Engineer: The binder covers a patch of helices and loops on pyridoxal phosphate homeostasis protein from Bacteroidota.

The target sequence is MLVSEKNFREVIGQCNAYQATCIAVTKTRPIEVFQEFQALGHNIFGENRVAALLQRQEELGDDVHNTWHFIGHLQRKKVVKVVQKCHLIHSADSLKLLSHIDLKASSPQKVLLQFHIAQEESKYGMKVDAWEDIISSIQTMELKNLQIAGVMGMATYTDDRQQIEREFKALRKTFENLLPTMQSMGQPFDTVSMGMSNDYKIALDYGSTMVRIGSYLYHS

The starting minibinder is DEEELRRRLAAFVARARREGSLPQPMLRYFERSLANDEAFRRGKGFARIFMARYLRQRAERRR

Predicted starting complex, target first:
Amino acid sequence: MLVSEKNFREVIGQCNAYQATCIAVTKTRPIEVFQEFQALGHNIFGENRVAALLQRQEELGDDVHNTWHFIGHLQRKKVVKVVQKCHLIHSADSLKLLSHIDLKASSPQKVLLQFHIAQEESKYGMKVDAWEDIISSIQTMELKNLQIAGVMGMATYTDDRQQIEREFKALRKTFENLLPTMQSMGQPFDTVSMGMSNDYKIALDYGSTMVRIGSYLYHS
Amino acid sequence: DEEELRRRLAAFVARARREGSLPQPMLRYFERSLANDEAFRRGKGFARIFMARYLRQRAERRR
């Protein structure tokens, strides 16, 4: 079996204790892992690339209901290919991308606002300290199809537990700061997506509602 | 209805502590949210969402 049942059950147990959802990241994995997850009772998957998402959906067909999350960087030119193809887009990392998703969607589409919380330099993710300006801009957009469901972030790749803790706390605080205005706008703002194979237990301690687990779920 | 939410959160935390049904870091977070008015106003929205998830998950497990 390509999936580690032991590690999967550990992750699910941790997630259940914290009322959190596990997204099984399937990038680069053969199609057989989906049957193995089905046998384990798991149907929530994450893909990093648009082409891979679409190919897997085509290969698996309509006979099995799966919940798909898009968790990789989303170029504006590819938005039209992914809207309505997944339950949740985690990677709305700019106001321009957010507006473009709303424009291209023809029915409700859930997104998360991606914030940059790590120390590593990155092109992607909105700045945490700009949250007031971000929420003000969103209030003026007259969104039609977009449903803003929460926030997403990735911690620094480090063994420094305290640094990871500070970064996850910053994302939770950003969620708390945005929440009153998002609720007043009628947005289903209830998700904090943070935590991956090496740091998900810390993320859960700091209020993650959704973890994105890749390599830990598979045998080496 | 902030006072009602505060009472519900306090009862939720007390029950969770008695039953050992939540990890200690989450119990501490909610206890800090109950510590004063400013902390409660900041944390009450997340607390409401968390309690709703907890109750839903618990109801689903009974089926």

What meets what?

Analyst: The binder's second and third helices, with a nearby loop, lie across the target's Ala17 to Gln19, Arg172 to Leu179, Asp190, Asp205 and Gly207. All structures and binding effects here are computed, and none has been tested by experiment.

Engineer: What happens on swapping the binder's phenylalanine 46 to tyrosine, in the third helix?

Analyst: It is a predicted gain, and becomes the best design so far. The ring still rests on the target's Phe175 and Gly207 and now reaches Arg172. A new hydrogen bond to the Gly207 backbone plausibly helps here, although binder Gln57 loses its bond to target Gln19.

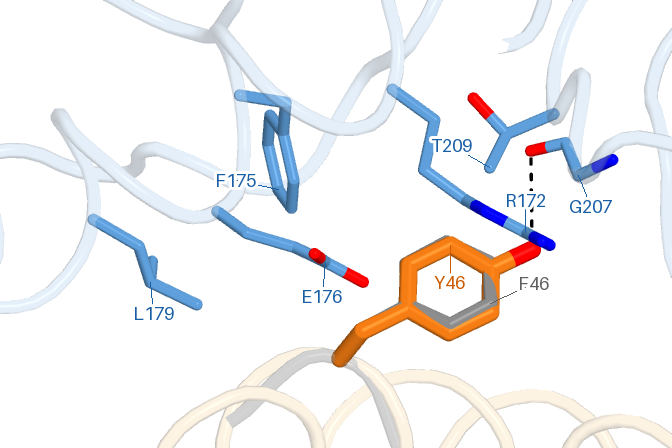
Phenylalanine 46 to tyrosine near target Arg172, Phe175 and Gly207, with the old side chain gray, the new orange and target residues blue. Here and below, any dashes link polar atoms that lie close in one sampled model; the text follows the consensus of the predictions, so the two can differ.

Engineer: And proline 23 to glutamate, proline 25 to glutamate and arginine 61 to lysine?

Analyst: The calculation strongly disfavors them and finds no reliable placement. The prolines, in the loop and second helix, lay against the target's Ala17, Tyr18 and Asp205, while Arg61 touched Asn16. Lost rigidity or acid near Asp205 could be responsible.

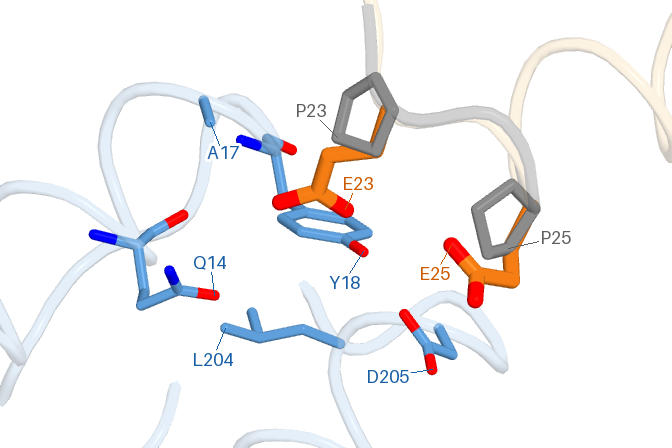
Prolines 23 and 25 to glutamate, overlaid on the earlier pose near target Tyr18 and Asp205.

Engineer: What about arginine 61 to glutamate alone, near the third helix's end?

Analyst: That variant is less likely to bind, by the model. The shorter, acidic side chain gives up the contact with target Asn16, and binder Phe50 slips off target Tyr18. Arg61 stays.

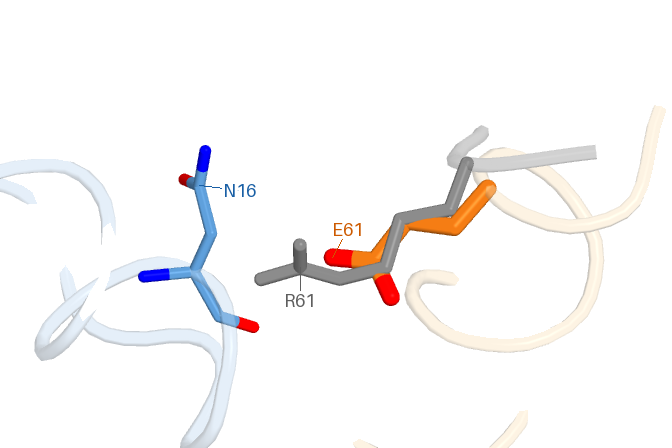
Arginine 61 to glutamate near target Asn16, with the old binder overlaid on the new pose.

Engineer: Suppose we combine isoleucine 49 to arginine, arginine 53 to leucine and arginine 61 to phenylalanine.

Analyst: A large predicted loss follows, with no dependable pose. Ile49 sat against the target's Phe175, Leu179 and Asp190, a partly greasy spot that may reject a charge. Leucine also cannot replace Arg53's hydrogen bond to the target's Asp190 backbone.

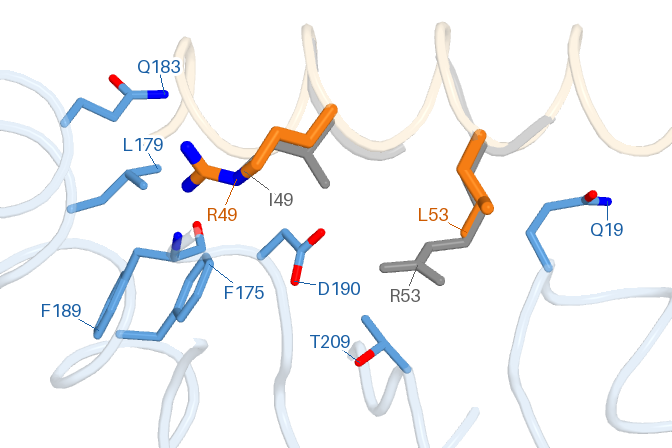
Isoleucine 49 to arginine and arginine 53 to leucine, overlaid on the earlier pose near target Phe175, Leu179 and Asp190.

Engineer: How does phenylalanine 50 to tyrosine fare?

Analyst: Predicted binding is essentially unchanged, so Phe50 remains. This third-helix ring touched the target's Tyr18 and Gln19. Tyrosine adds a hydrogen bond to Gln19 but leaves Tyr18, apparently an even trade.

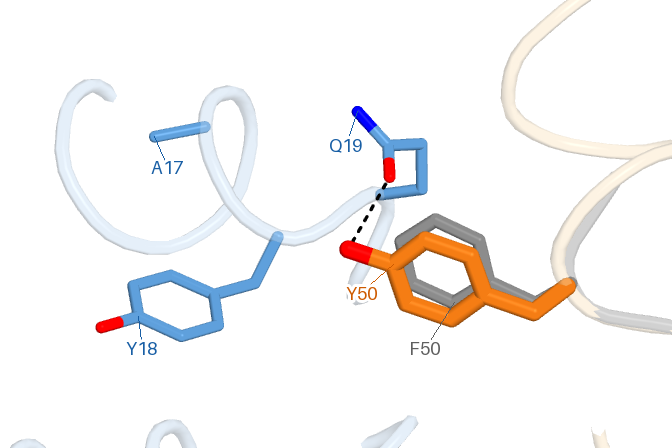
Phenylalanine 50 to tyrosine beside target Tyr18 and Gln19.

Engineer: Take leucine 22 to isoleucine, methionine 26 to glutamine and arginine 42 to lysine.

Analyst: This is expected to be a much weaker binder. Gln26 keeps methionine's contact with target Tyr18 and bonds to the backbone of Leu204 and Asp205, while positions 22 and 42 stay marginal. But binder Tyr46 loses its packing on target Phe175 and its bond to Gly207, which may outweigh the new bonds.

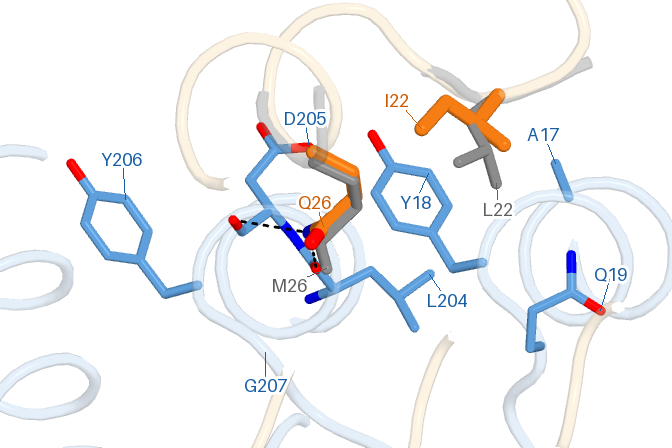
Methionine 26 to glutamine and leucine 22 to isoleucine near target Tyr18, Leu204 and Asp205.

Engineer: What of glycine 45 to valine with phenylalanine 50 to leucine?

Analyst: The pair is heavily disfavored by the calculation, leaving the placement uncertain. Gly45 only grazed target Leu179, and branched valine might crowd it or strain the helix. Leucine removes the ring that met target Tyr18 and Gln19. Either could matter.

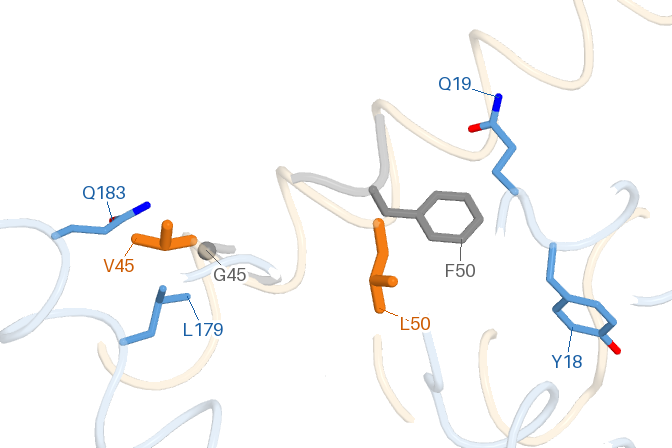
Phenylalanine 50 to leucine and glycine 45 to valine near target Tyr18, Gln19 and Leu179.

Engineer: And tyrosine 46 to tryptophan, phenylalanine 50 to leucine and tyrosine 54 to lysine?

Analyst: By the model, binding becomes far less likely, and no convincing pose emerges. Tryptophan may be too bulky beside target Phe175 and Gly207, and both rings that lay on target Gln19 are gone.

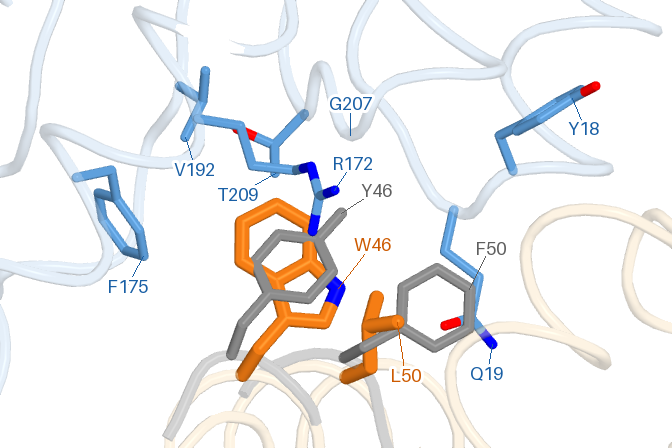
Tyrosine 46 to tryptophan and phenylalanine 50 to leucine near target Gln19, Phe175 and Gly207.

Engineer: What comes of serine 33 to alanine with phenylalanine 50 to arginine?

Analyst: The calculation favors this variant, making it the best design so far. Arg50 trades ring packing for hydrogen bonds to the backbone of target Tyr18 and Gly207, and lies against Thr209. Binder Arg53 moves its bonding from target Asp190 to Gln19 and Thr21. Exposed backbone oxygens plausibly suit arginine, though Ala33, away from the target, could help by steadying the second helix.

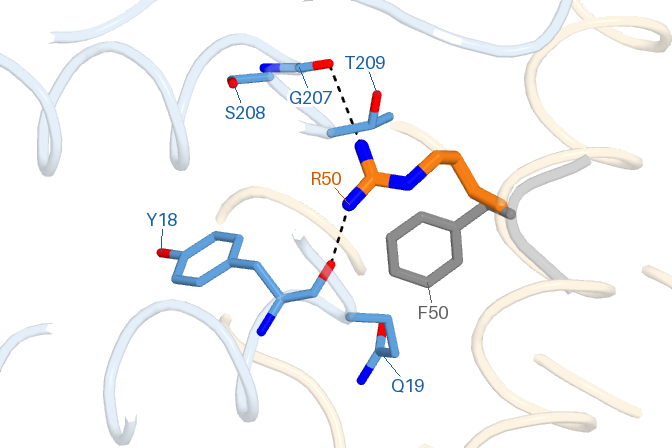
Phenylalanine 50 to arginine among target Tyr18, Gly207 and Thr209.

Engineer: Consider arginine 50 to proline, tyrosine 54 to histidine and glutamine 57 to asparagine.

Analyst: The predicted loss is large, with no trustworthy pose. Proline cannot make Arg50's bonds and probably kinks the third helix. The smaller residues at 54 and 57 may also fall short of target Gln19 and Asn16.

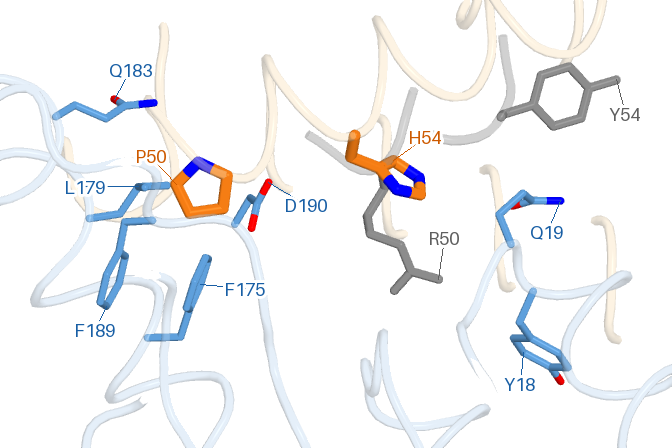
Arginine 50 to proline and tyrosine 54 to histidine, overlaid on the earlier pose near target Tyr18 and Gln19.

Engineer: How about tyrosine 46 to phenylalanine with arginine 48 to glutamate?

Analyst: A far weaker binder is expected, and the model cannot place it confidently. Phenylalanine lacks the hydroxyl for bonding to target Gly207, while Arg48 had no lasting target contact. Reversing its charge might disturb the helix or repel the target's acids, but the contacts don't settle it.

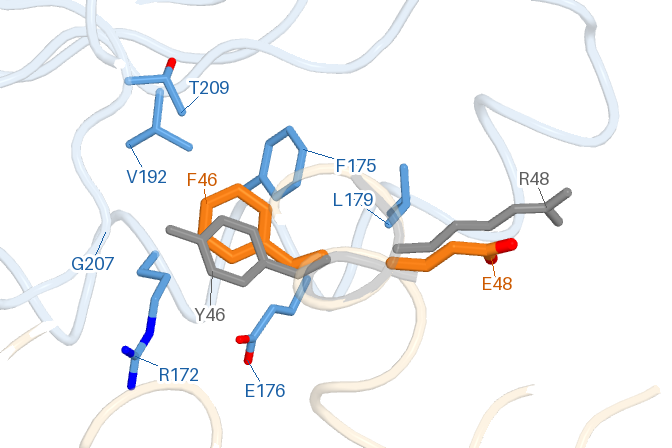
Tyrosine 46 to phenylalanine and arginine 48 to glutamate near target Phe175, Glu176 and Gly207.

Engineer: And phenylalanine 30 to valine, arginine 42 to threonine and arginine 50 to leucine?

Analyst: Together they are strongly disfavored by the calculation, with no settled pose. Leucine forfeits Arg50's bonds to target Tyr18 and Gly207. Arg42 only brushed target Glu176, and Phe30 made no steady contact, though it may support the binder's fold.

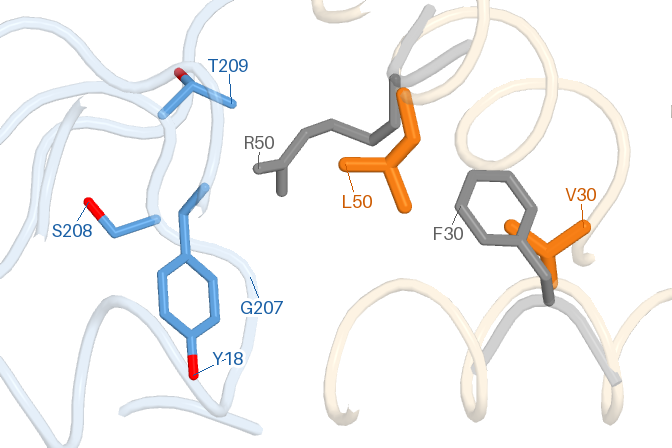
Arginine 50 to leucine and phenylalanine 30 to valine, overlaid on the earlier pose near target Tyr18 and Gly207.

Engineer: What does tyrosine 46 to isoleucine do alone?

Analyst: It brings a predicted loss. Isoleucine still meets the target's Arg172, Phe175 and Gly207, adds Val192, and bonds through its backbone to Glu176. But the Gly207 bond disappears, and binder Tyr29 and Pro25 shift off target Arg172 and Asp205. A flat ring seems to fit better.

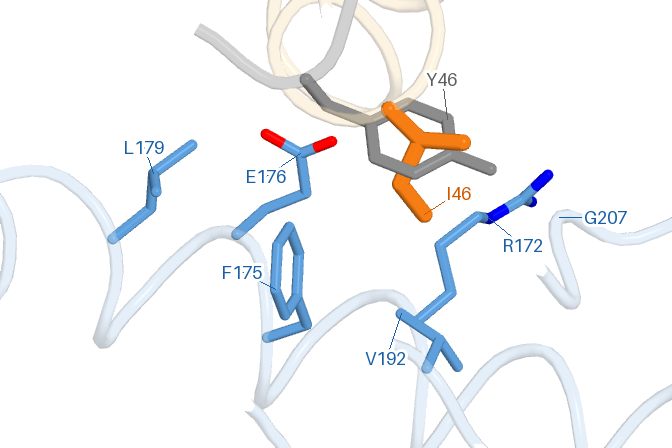
Tyrosine 46 to isoleucine among target Arg172, Phe175, Val192 and Gly207.

Engineer: What about glycine 43 to alanine, tyrosine 46 to phenylalanine and arginine 61 to glutamate?

Analyst: This variant is more likely to bind, by the model, and is now the best design so far. Phe46 keeps the ring's packing without the Gly207 bond, so that bond is dispensable here. Ala43 grazes target Glu176 and may stiffen the helix, while Glu61 drops an already faint Asn16 contact. Binder Ser21, Pro23 and Pro25 gain contacts with target Gln19, Asp205 and Tyr206 respectively, though Met26 leaves Tyr18 and Arg50 leaves Thr209. Two of these swaps appeared in earlier predicted losses, so context matters and none earns sole credit.

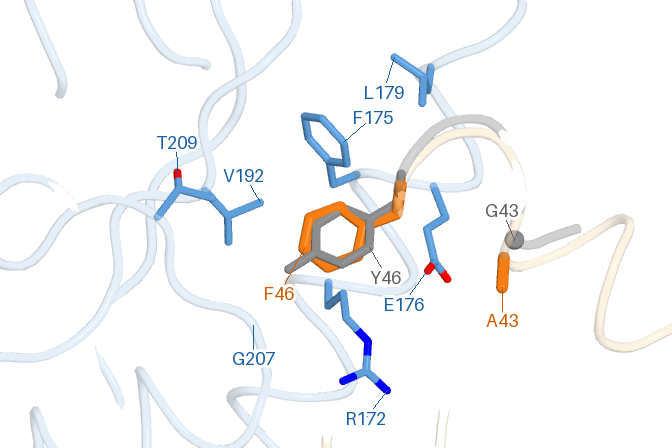
Tyrosine 46 to phenylalanine and glycine 43 to alanine near target Arg172, Phe175 and Glu176.

Engineer: Suppose we pair arginine 53 to glutamate with tyrosine 54 to tryptophan.

Analyst: The predicted loss is severe, and the pose becomes unreliable. Arg53 bonded to target Thr21 and the backbone of Gln19 and Thr209. Glutamate cannot donate those bonds and may repel nearby Asp190, while tryptophan could crowd Gln19.

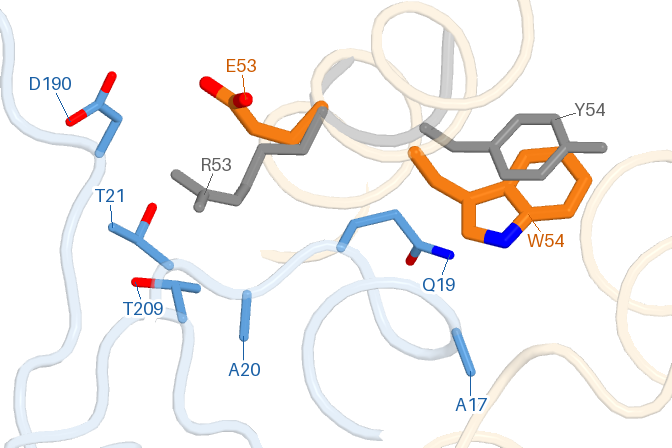
Arginine 53 to glutamate and tyrosine 54 to tryptophan, overlaid on the earlier pose near target Gln19, Thr21 and Thr209.

Engineer: And tyrosine 29 to alanine, phenylalanine 46 to tyrosine and arginine 53 to histidine?

Analyst: The model makes this much less likely to bind and offers no firm placement. Alanine removes Tyr29's packing on target Arg172 and its bond to Glu176, and histidine lacks Arg53's reach. Tyrosine served at 46 before, so I suspect the other swaps more.

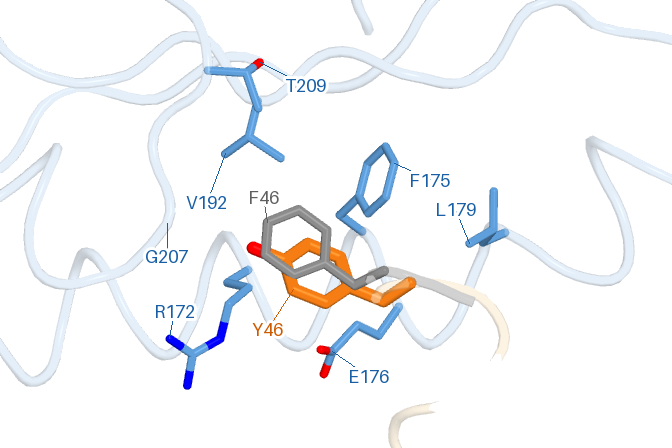
Phenylalanine 46 to tyrosine, overlaid on the earlier pose near target Arg172, Phe175 and Gly207.

Engineer: Which design comes out best overall?

Analyst: The one with serine 33 to alanine, glycine 43 to alanine, phenylalanine 50 to arginine and arginine 61 to glutamate, with position 46 back at phenylalanine. It is expected to bind far better than the start, with a confidently modeled interface.

Its sequence is DEEELRRRLAAFVARARREGSLPQPMLRYFERALANDEAFRRAKGFARIRMARYLRQRAEERR

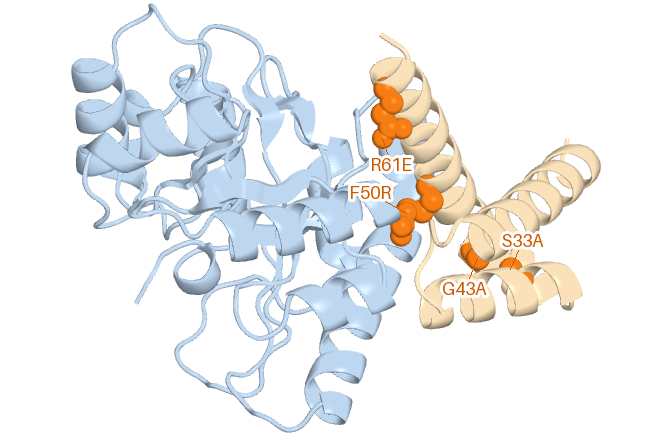
The final complex, with the target pale blue, the binder pale orange and side chains that differ from the start as orange spheres.

Engineer: So what does this target want from a binder?

Analyst: The predictions favor phenylalanine or tyrosine at binder position 46, against target Arg172, Phe175 and Gly207, and a hydrophobic Ile49 on Leu179. They favor long hydrogen-bond donors, Arg50 and Arg53, facing the target's backbone at Tyr18, Gln19 and Thr209. Around these, binder Tyr29 holds target Arg172 and Glu176, Pro23, Pro25 and Met26 cover Asp205 to Gly207, and Tyr54 and Gln57 meet Gln19.

They disfavor isoleucine at 46. Less certainly, since these swaps came in groups, they argue against tryptophan at 46, charge at 49, leucine or proline at 50, acids replacing the prolines, and shortening Tyr29 or Arg53.